The target is the putative septation protein SpoVG, from the Terrabacteria group.

Here is its sequence: MKITSVSIRKVNNENRMRGIASVTLDDCFAVHGIRIIEGDRGLFTAMPSRKTNDGEYHDVAHPITQECRKMFEDAIIDAYNKEEEDK

And here is the starting minibinder: SNYSDEEKLFMKFLALVVKLDKAKSVRQTYGVIREIEEFGKKGPASMKEALMLEAQRTIDDLRAAAQ

Structure prediction before any mutation:
Amino acid sequence: MKITSVSIRKVNNENRMRGIASVTLDDCFAVHGIRIIEGDRGLFTAMPSRKTNDGEYHDVAHPITQECRKMFEDAIIDAYNKEEEDK
Amino acid sequence: SNYSDEEKLFMKFLALVVKLDKAKSVRQTYGVIREIEEFGKKGPASMKEALMLEAQRTIDDLRAAAQ
Repeated sequence: MKITSVSIRKVNNENRMRGIASVTLDDCFAVHGIRIIEGDRGLFTAMPSRKTNDGEYHDVAHPITQECRKMFEDAIIDAYNKEEEDK
Repeated sequence: SNYSDEEKLFMKFLALVVKLDKAKSVRQTYGVIREIEEFGKKGPASMKEALMLEAQRTIDDLRAAAQ
């Protein structure tokens, strides 16, 4: 399984959120709504979730191994750092 | 209320990120980890995991600085 594209929408607000990412897998599956967060040790990601009828939040889509998590995070952060502001 | 459920969740998540950034010792970081466990009772598994990985990076940094 490969990340075949990353799309970044940069935001700059007071709550440490720096952008929203979408990724495609094997040119055939897309994950939207990945948040890019700024911590003191650099950027990291938060996967999309939603609240269900039981009042709990569940992941919509997320990595389930550390290797996959690193692959997603590295690709998104690399794309974020390469994305220039529109100027 | 003035905040959506998703906004409330995200505010709690960010508050924990800030607490990790402010932790000055391994002991303080374990204190934040207990709060992350409480967050994870109703929060999504991937957000809990993200916070735990940041907590581990914090511990690793603090231990490295002590050597």

Every structure and outcome we discuss is a computed prediction, and nothing has been measured at the bench.

We begin with Thr58→Val in the binder's third helix, where threonine lies against the target's Arg41 and hydrogen-bonds to it. The mutant ranks better and becomes the incumbent, the design we build on. Valine keeps only the packing, so nonpolar contact may matter more here than that bond.

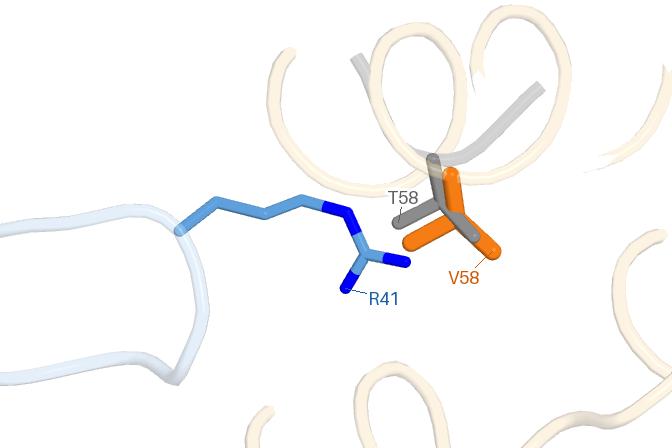
Thr58→Val beside target Arg41, with the old side chain gray, the new one orange and the target blue. In every panel, a dashed line is a polar contact in that particular model; the text follows the consensus of the predictions, so the two can differ.

Next is Ala45→His, at a residue whose backbone hydrogen-bonds to target Asp59. It is predicted to be harmless, but no gain, so the incumbent stays. Histidine makes the same bond, which needs no particular side chain.

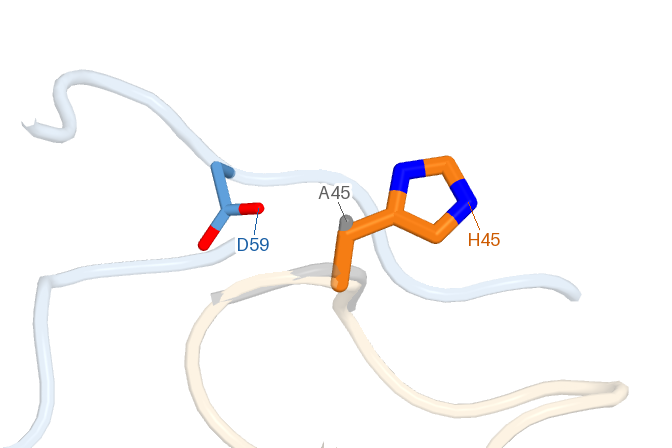
Ala45→His beside target Asp59.

In the first helix, Phe10→Trp enlarges a ring resting on target Met17, Arg35 and Ile37. We expect reduced affinity. Tryptophan keeps Arg35 but trades the other two for target Ala46, suggesting that it fits this hydrophobic patch less well.

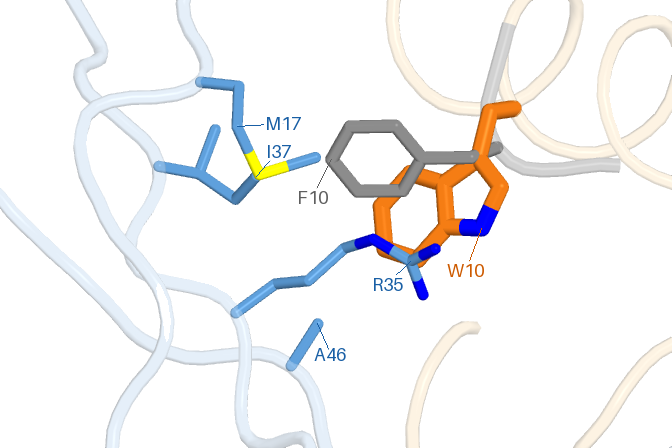
Phe10→Trp among target Met17, Arg35, Ile37 and Ala46.

Now take Glu6→Tyr, Pro44→Tyr and Ala50→Ile together. The loop proline sits against target Ser49, Tyr57 and His58, while the others only graze the target. This mutant ranks far worse and cannot be placed reliably, leaving no contacts to explain why.

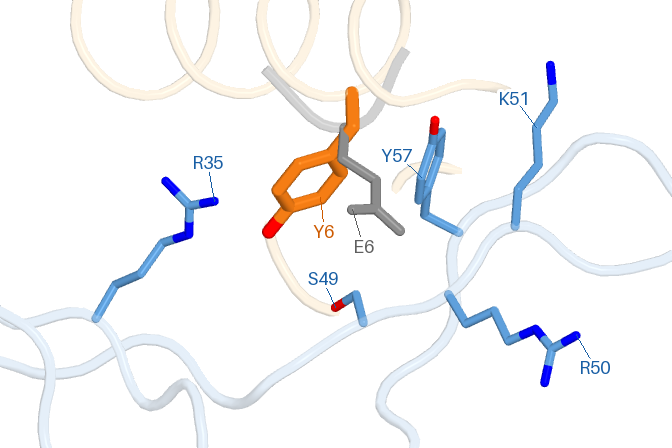
Glu6→Tyr near target Arg50, Lys51 and Tyr57.

Val58→Asp puts a charge where valine leans on target Arg41. The mutation is predicted to be harmful. Aspartate forms a salt bridge with that arginine, but binder Asp21 loses its own, so the acids may be competing.

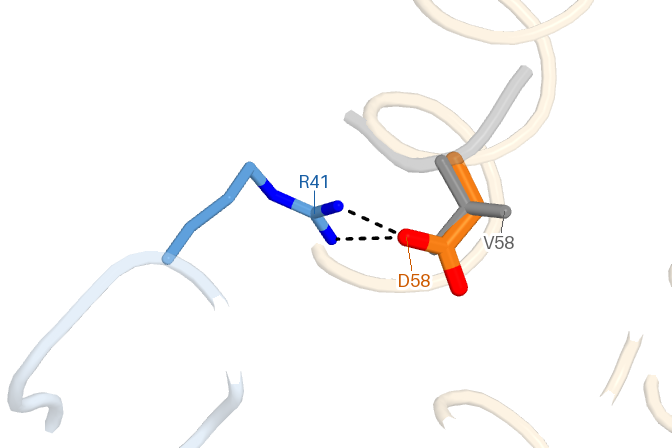
Val58→Asp beside target Arg41.

One helical turn away, Glu54→Tyr replaces an acid lying against target Phe44. It is expected to enhance affinity greatly, and we have a new incumbent. Tyrosine packs against target Gly39, Arg41 and Phe44 and hydrogen-bonds to the backbone of Asp40 and Arg41. Binder Arg57 also gains bonds to the target backbone. Probably the ring covers the loop while the hydroxyl anchors it.

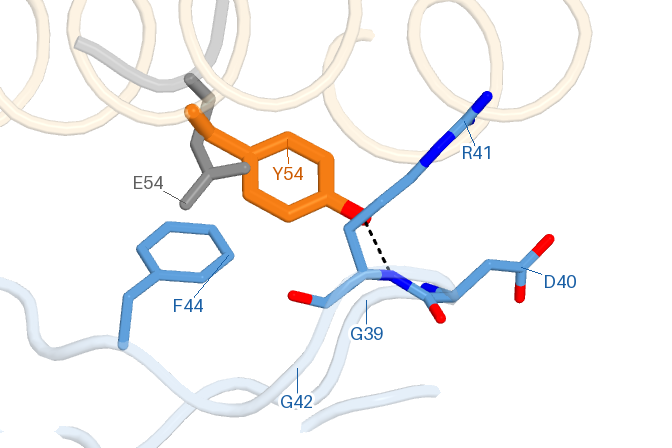
Glu54→Tyr beside the target's Gly39–Gly42 loop and Phe44.

Consider Glu6→Gln, Ser46→Tyr and Val58→Tyr. On the target, the glutamate skims Tyr57, the serine touches Met47 and His62 and bonds to Asp59, and the valine meets Arg41. The combination ranks far worse. Gln6 settles on Tyr57 and Tyr58 stays on Arg41, but Tyr46 loses His62 and the side-chain bond to Asp59. That loss is plausible as a cause, though not isolated.

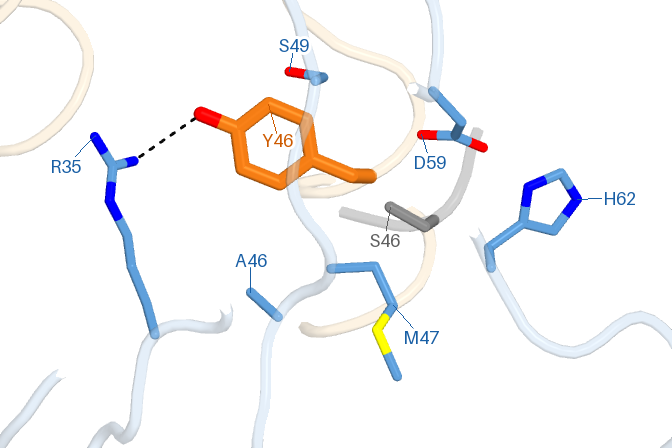
Ser46→Tyr near target Met47, Asp59 and His62.

What about Tyr54→Ala, which removes the ring from target Gly39, Arg41 and Phe44? It is predicted to be very harmful. Alanine makes no lasting contact, and binder Arg57 loses its bonds to the target backbone, suggesting that tyrosine also organizes its neighbors.

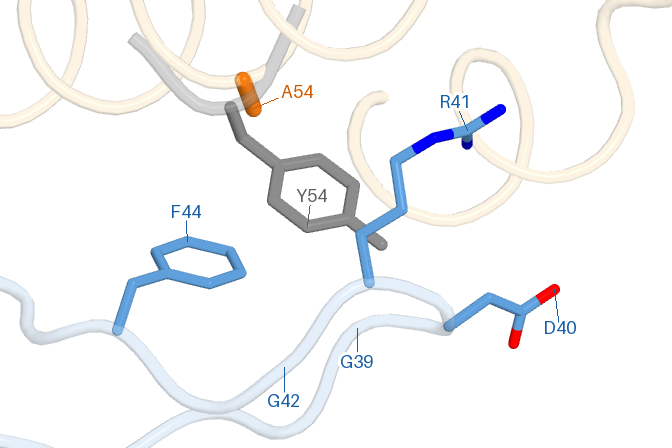
Tyr54→Ala facing target Gly39, Arg41 and Phe44.

Phe10→Tyr, Phe13→Ala and Tyr54→Asn alter that same tyrosine and both phenylalanines on target Ile37. Expected affinity is sharply reduced. No trustworthy binding arrangement emerges, perhaps because so much aromatic surface disappears at once.

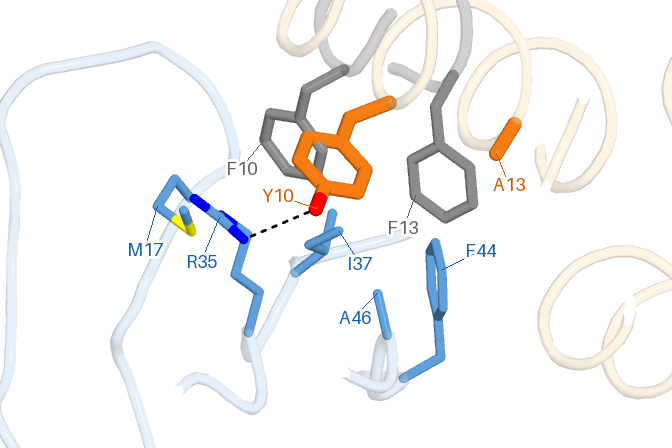
Phe10→Tyr and Phe13→Ala near target Met17, Ile37 and Phe44.

Phe13→Tyr, Ala50→Glu and Tyr54→Trp all change residues touching target Phe44. Together they rank far worse. Tyr13 keeps its partners, while Trp54 covers the loop without tyrosine's hydrogen bonds. Glu50 leaves Phe44 to pair with target Arg69, close to the negative Glu73. Both missing bonds and repulsion could contribute.

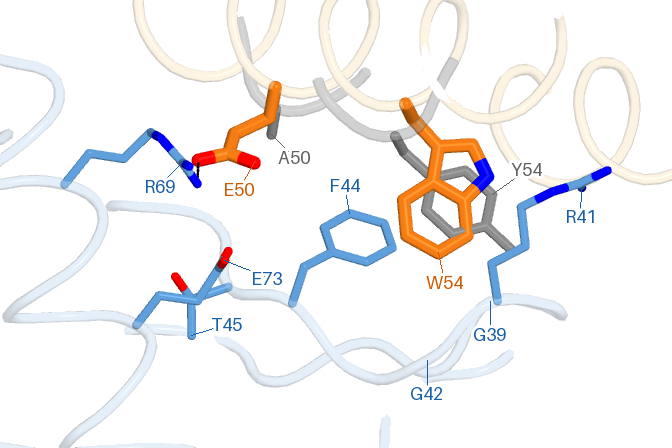
Tyr54→Trp and Ala50→Glu near target Arg41, Phe44, Arg69 and Glu73.

Leu9→Ile reshapes a first-helix contact with target Tyr57. The ranking hardly moves, and the incumbent stands. Isoleucine touches the same ring, which apparently accepts either shape.

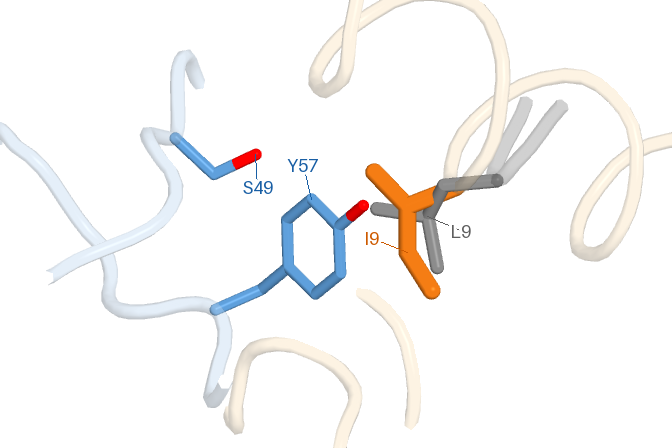
Leu9→Ile near target Ser49 and Tyr57.

Then come Met47→Gln, Ala50→Val and Tyr54→Glu. The binder's methionine brushes target Arg35 and Ser49, the alanine touches Phe44, and the tyrosine holds the Arg41 loop. This set is predicted to be strongly harmful. Gln47 gains a bond to the target backbone and Val50 keeps Phe44, but Glu54 lets go of the loop. Given the single mutations at 54, that is the likeliest cause.

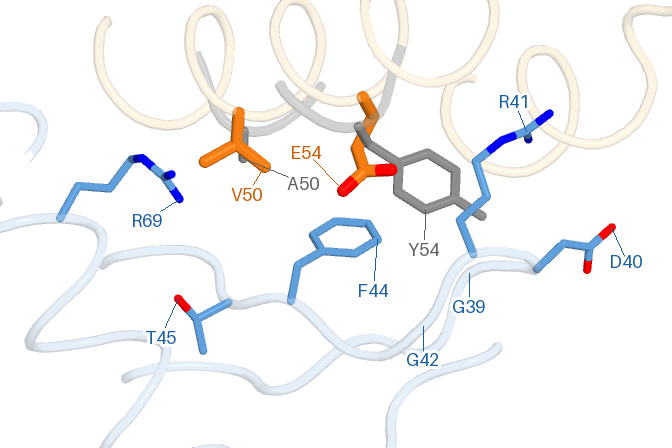
Tyr54→Glu and Ala50→Val near target Arg41, Phe44 and Arg69.

Asp5→Ile, Ser46→Thr and Arg57→Val change polar contacts. The aspartate bonds to target Lys51 and Tyr57, the serine to Asp59, and the arginine to Glu73 and the backbone of Arg41 and Leu43. The mutant ranks worse. Threonine preserves serine's bonds, whereas Ile5 and Val57 offer only packing, so their lost bonds are the natural suspects.

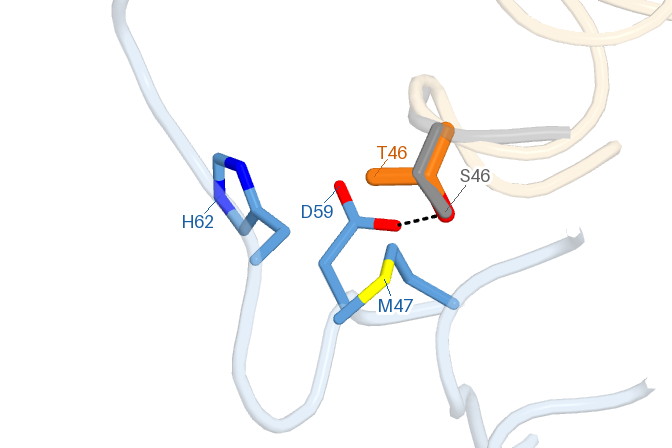
Ser46→Thr among target Met47, Asp59 and His62.

With Asp5→Tyr, Leu9→Trp and Leu53→Gln, we replace partners of target Lys51, Tyr57 and Arg69, respectively. The prediction is reduced affinity. Each partner is still touched, and Gln53 bonds to target Gln66, but the Lys51 salt bridge vanishes and binder Pro44 loses packing. The bulkier rings may unsettle this end of the interface.

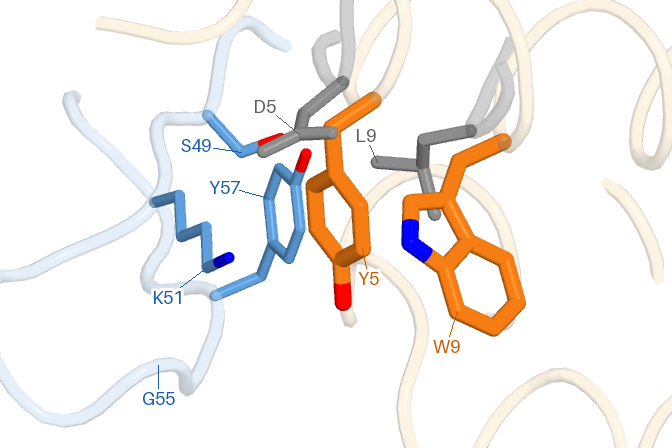
Asp5→Tyr and Leu9→Trp near target Lys51 and Tyr57.

In Val18→Ile, Thr29→Val and Leu53→Asn, the old valine touches target Arg16, the threonine has no stable partner, and the leucine meets target Arg69. The trio is predicted to be harmless, without displacing the incumbent. Ile18 keeps its contact, Val29 makes none, and Asn53 nearly loses Arg69, hinting that leucine's packing is dispensable.

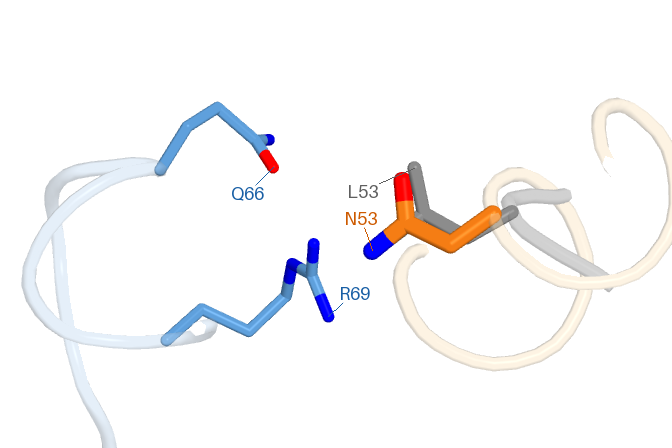
Leu53→Asn near target Gln66 and Arg69.

Leu53→Asn returns alongside Glu6→Val and Met47→Trp. While the leucine rests on target Arg69, the glutamate scarcely reaches Lys51 and Tyr57, and the methionine only skims Arg35 and Ser49. This combination is predicted to be helpful and becomes the incumbent. Val6 lies against target Arg50 and Tyr57. Trp47 covers target Ala46 and Ser49 and bonds to the backbone of target Met47, while binder Glu7 gains a salt bridge to target Arg35. Filling loosely occupied sites probably helps, though we cannot divide the credit.

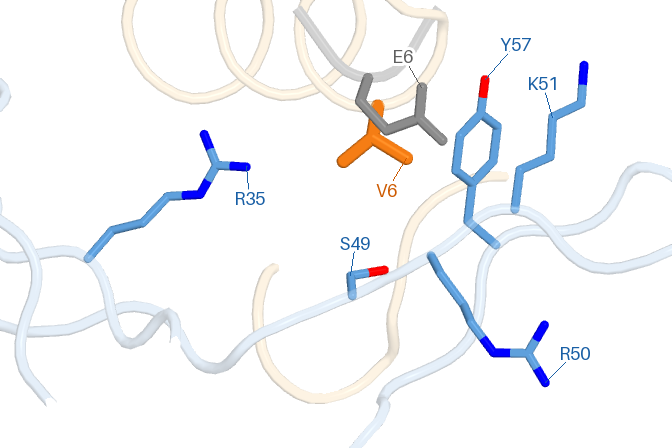
Glu6→Val near target Arg50, Lys51 and Tyr57.

From there, Val6→Gln, Glu7→Leu and Leu9→Val alter that salt bridge and nonpolar contacts with target Tyr57. The result ranks worse. Gln6 and Val9 still reach Tyr57, but the packing on target Arg50 and the bridge are gone, and either loss could matter.

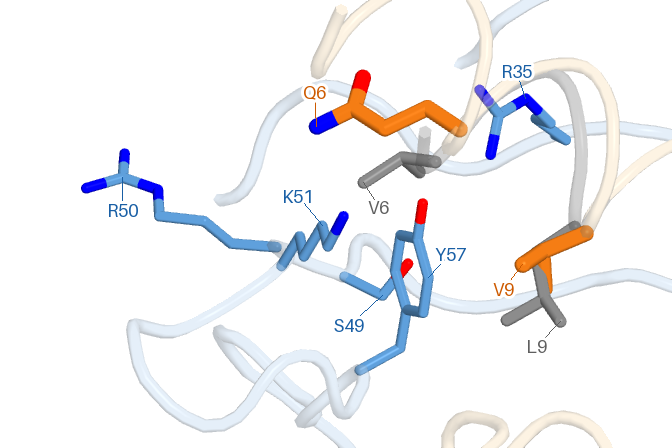
Val6→Gln and Leu9→Val near target Arg50 and Tyr57.

Pro44→Ser, Trp47→Val and Glu49→Thr replace the rings around target Ser49 and an acid paired with target Arg69. We expect affinity to be greatly reduced. Ser44 hydrogen-bonds to target Ser49 and Asp59, but Val47 hardly reaches the surface, Thr49 forms no salt bridge, and binder Val6 and Glu7 lose their contacts. The new bonds seem unable to repay those losses.

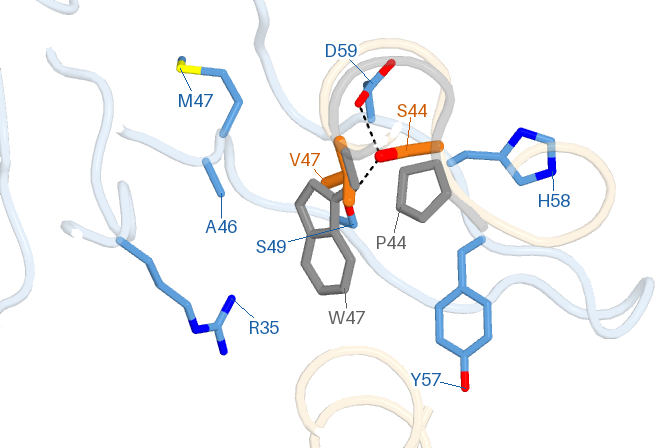
Pro44→Ser and Trp47→Val near target Ala46, Ser49, Tyr57 and Asp59.

Ala45→Asn changes a residue that now only grazes target Asp59. It ranks about level with the incumbent, which stays. Asparagine's backbone bonds to Asp59, apparently adding little.

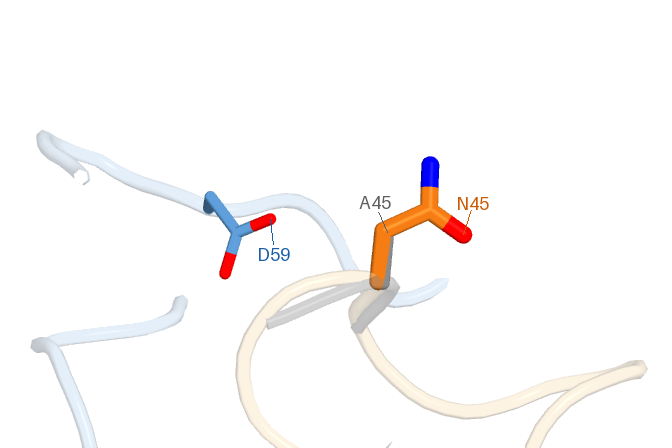
Ala45→Asn beside target Asp59.

The best design overall therefore carries Glu6→Val, Met47→Trp, Leu53→Asn, Glu54→Tyr and Thr58→Val. It ranks far better than the start, and its interface is predicted with confidence.

Here is its sequence: SNYSDVEKLFMKFLALVVKLDKAKSVRQTYGVIREIEEFGKKGPASWKEALMNYAQRVIDDLRAAAQ

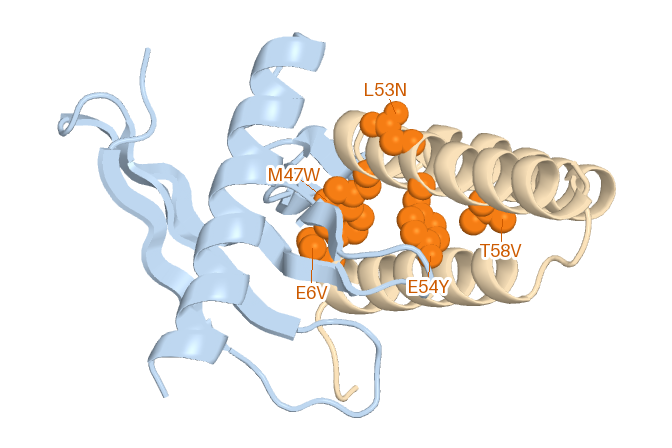
The final complex, with the target pale blue, the binder pale orange and the mutated side chains as orange spheres.

So what does SpoVG want from a binder? Most clearly, the predictions favor tyrosine at binder position 54, packing against target Phe44 and the Arg41 loop while bonding to that loop's backbone. Nearby they favor a small nonpolar valine at 58, with Arg57 retained. Binder Phe10 and Phe13 cover the hydrophobic surface around target Ile37.

Grouped mutations give less certain support for valine at 6, proline at 44, a small hydroxyl side chain at 46, tryptophan at 47, and acids at 5, 7 and 49 facing target Lys51, Arg35 and Arg69. Binder position 45 tolerates both substitutions we see, and 9 accepts isoleucine.

The predictions argue against replacing Tyr54, putting tryptophan at 10, or adding an acid at 58, where target Arg41 already has acidic partners. A new polar bond seems worth having only if the surrounding contacts survive it.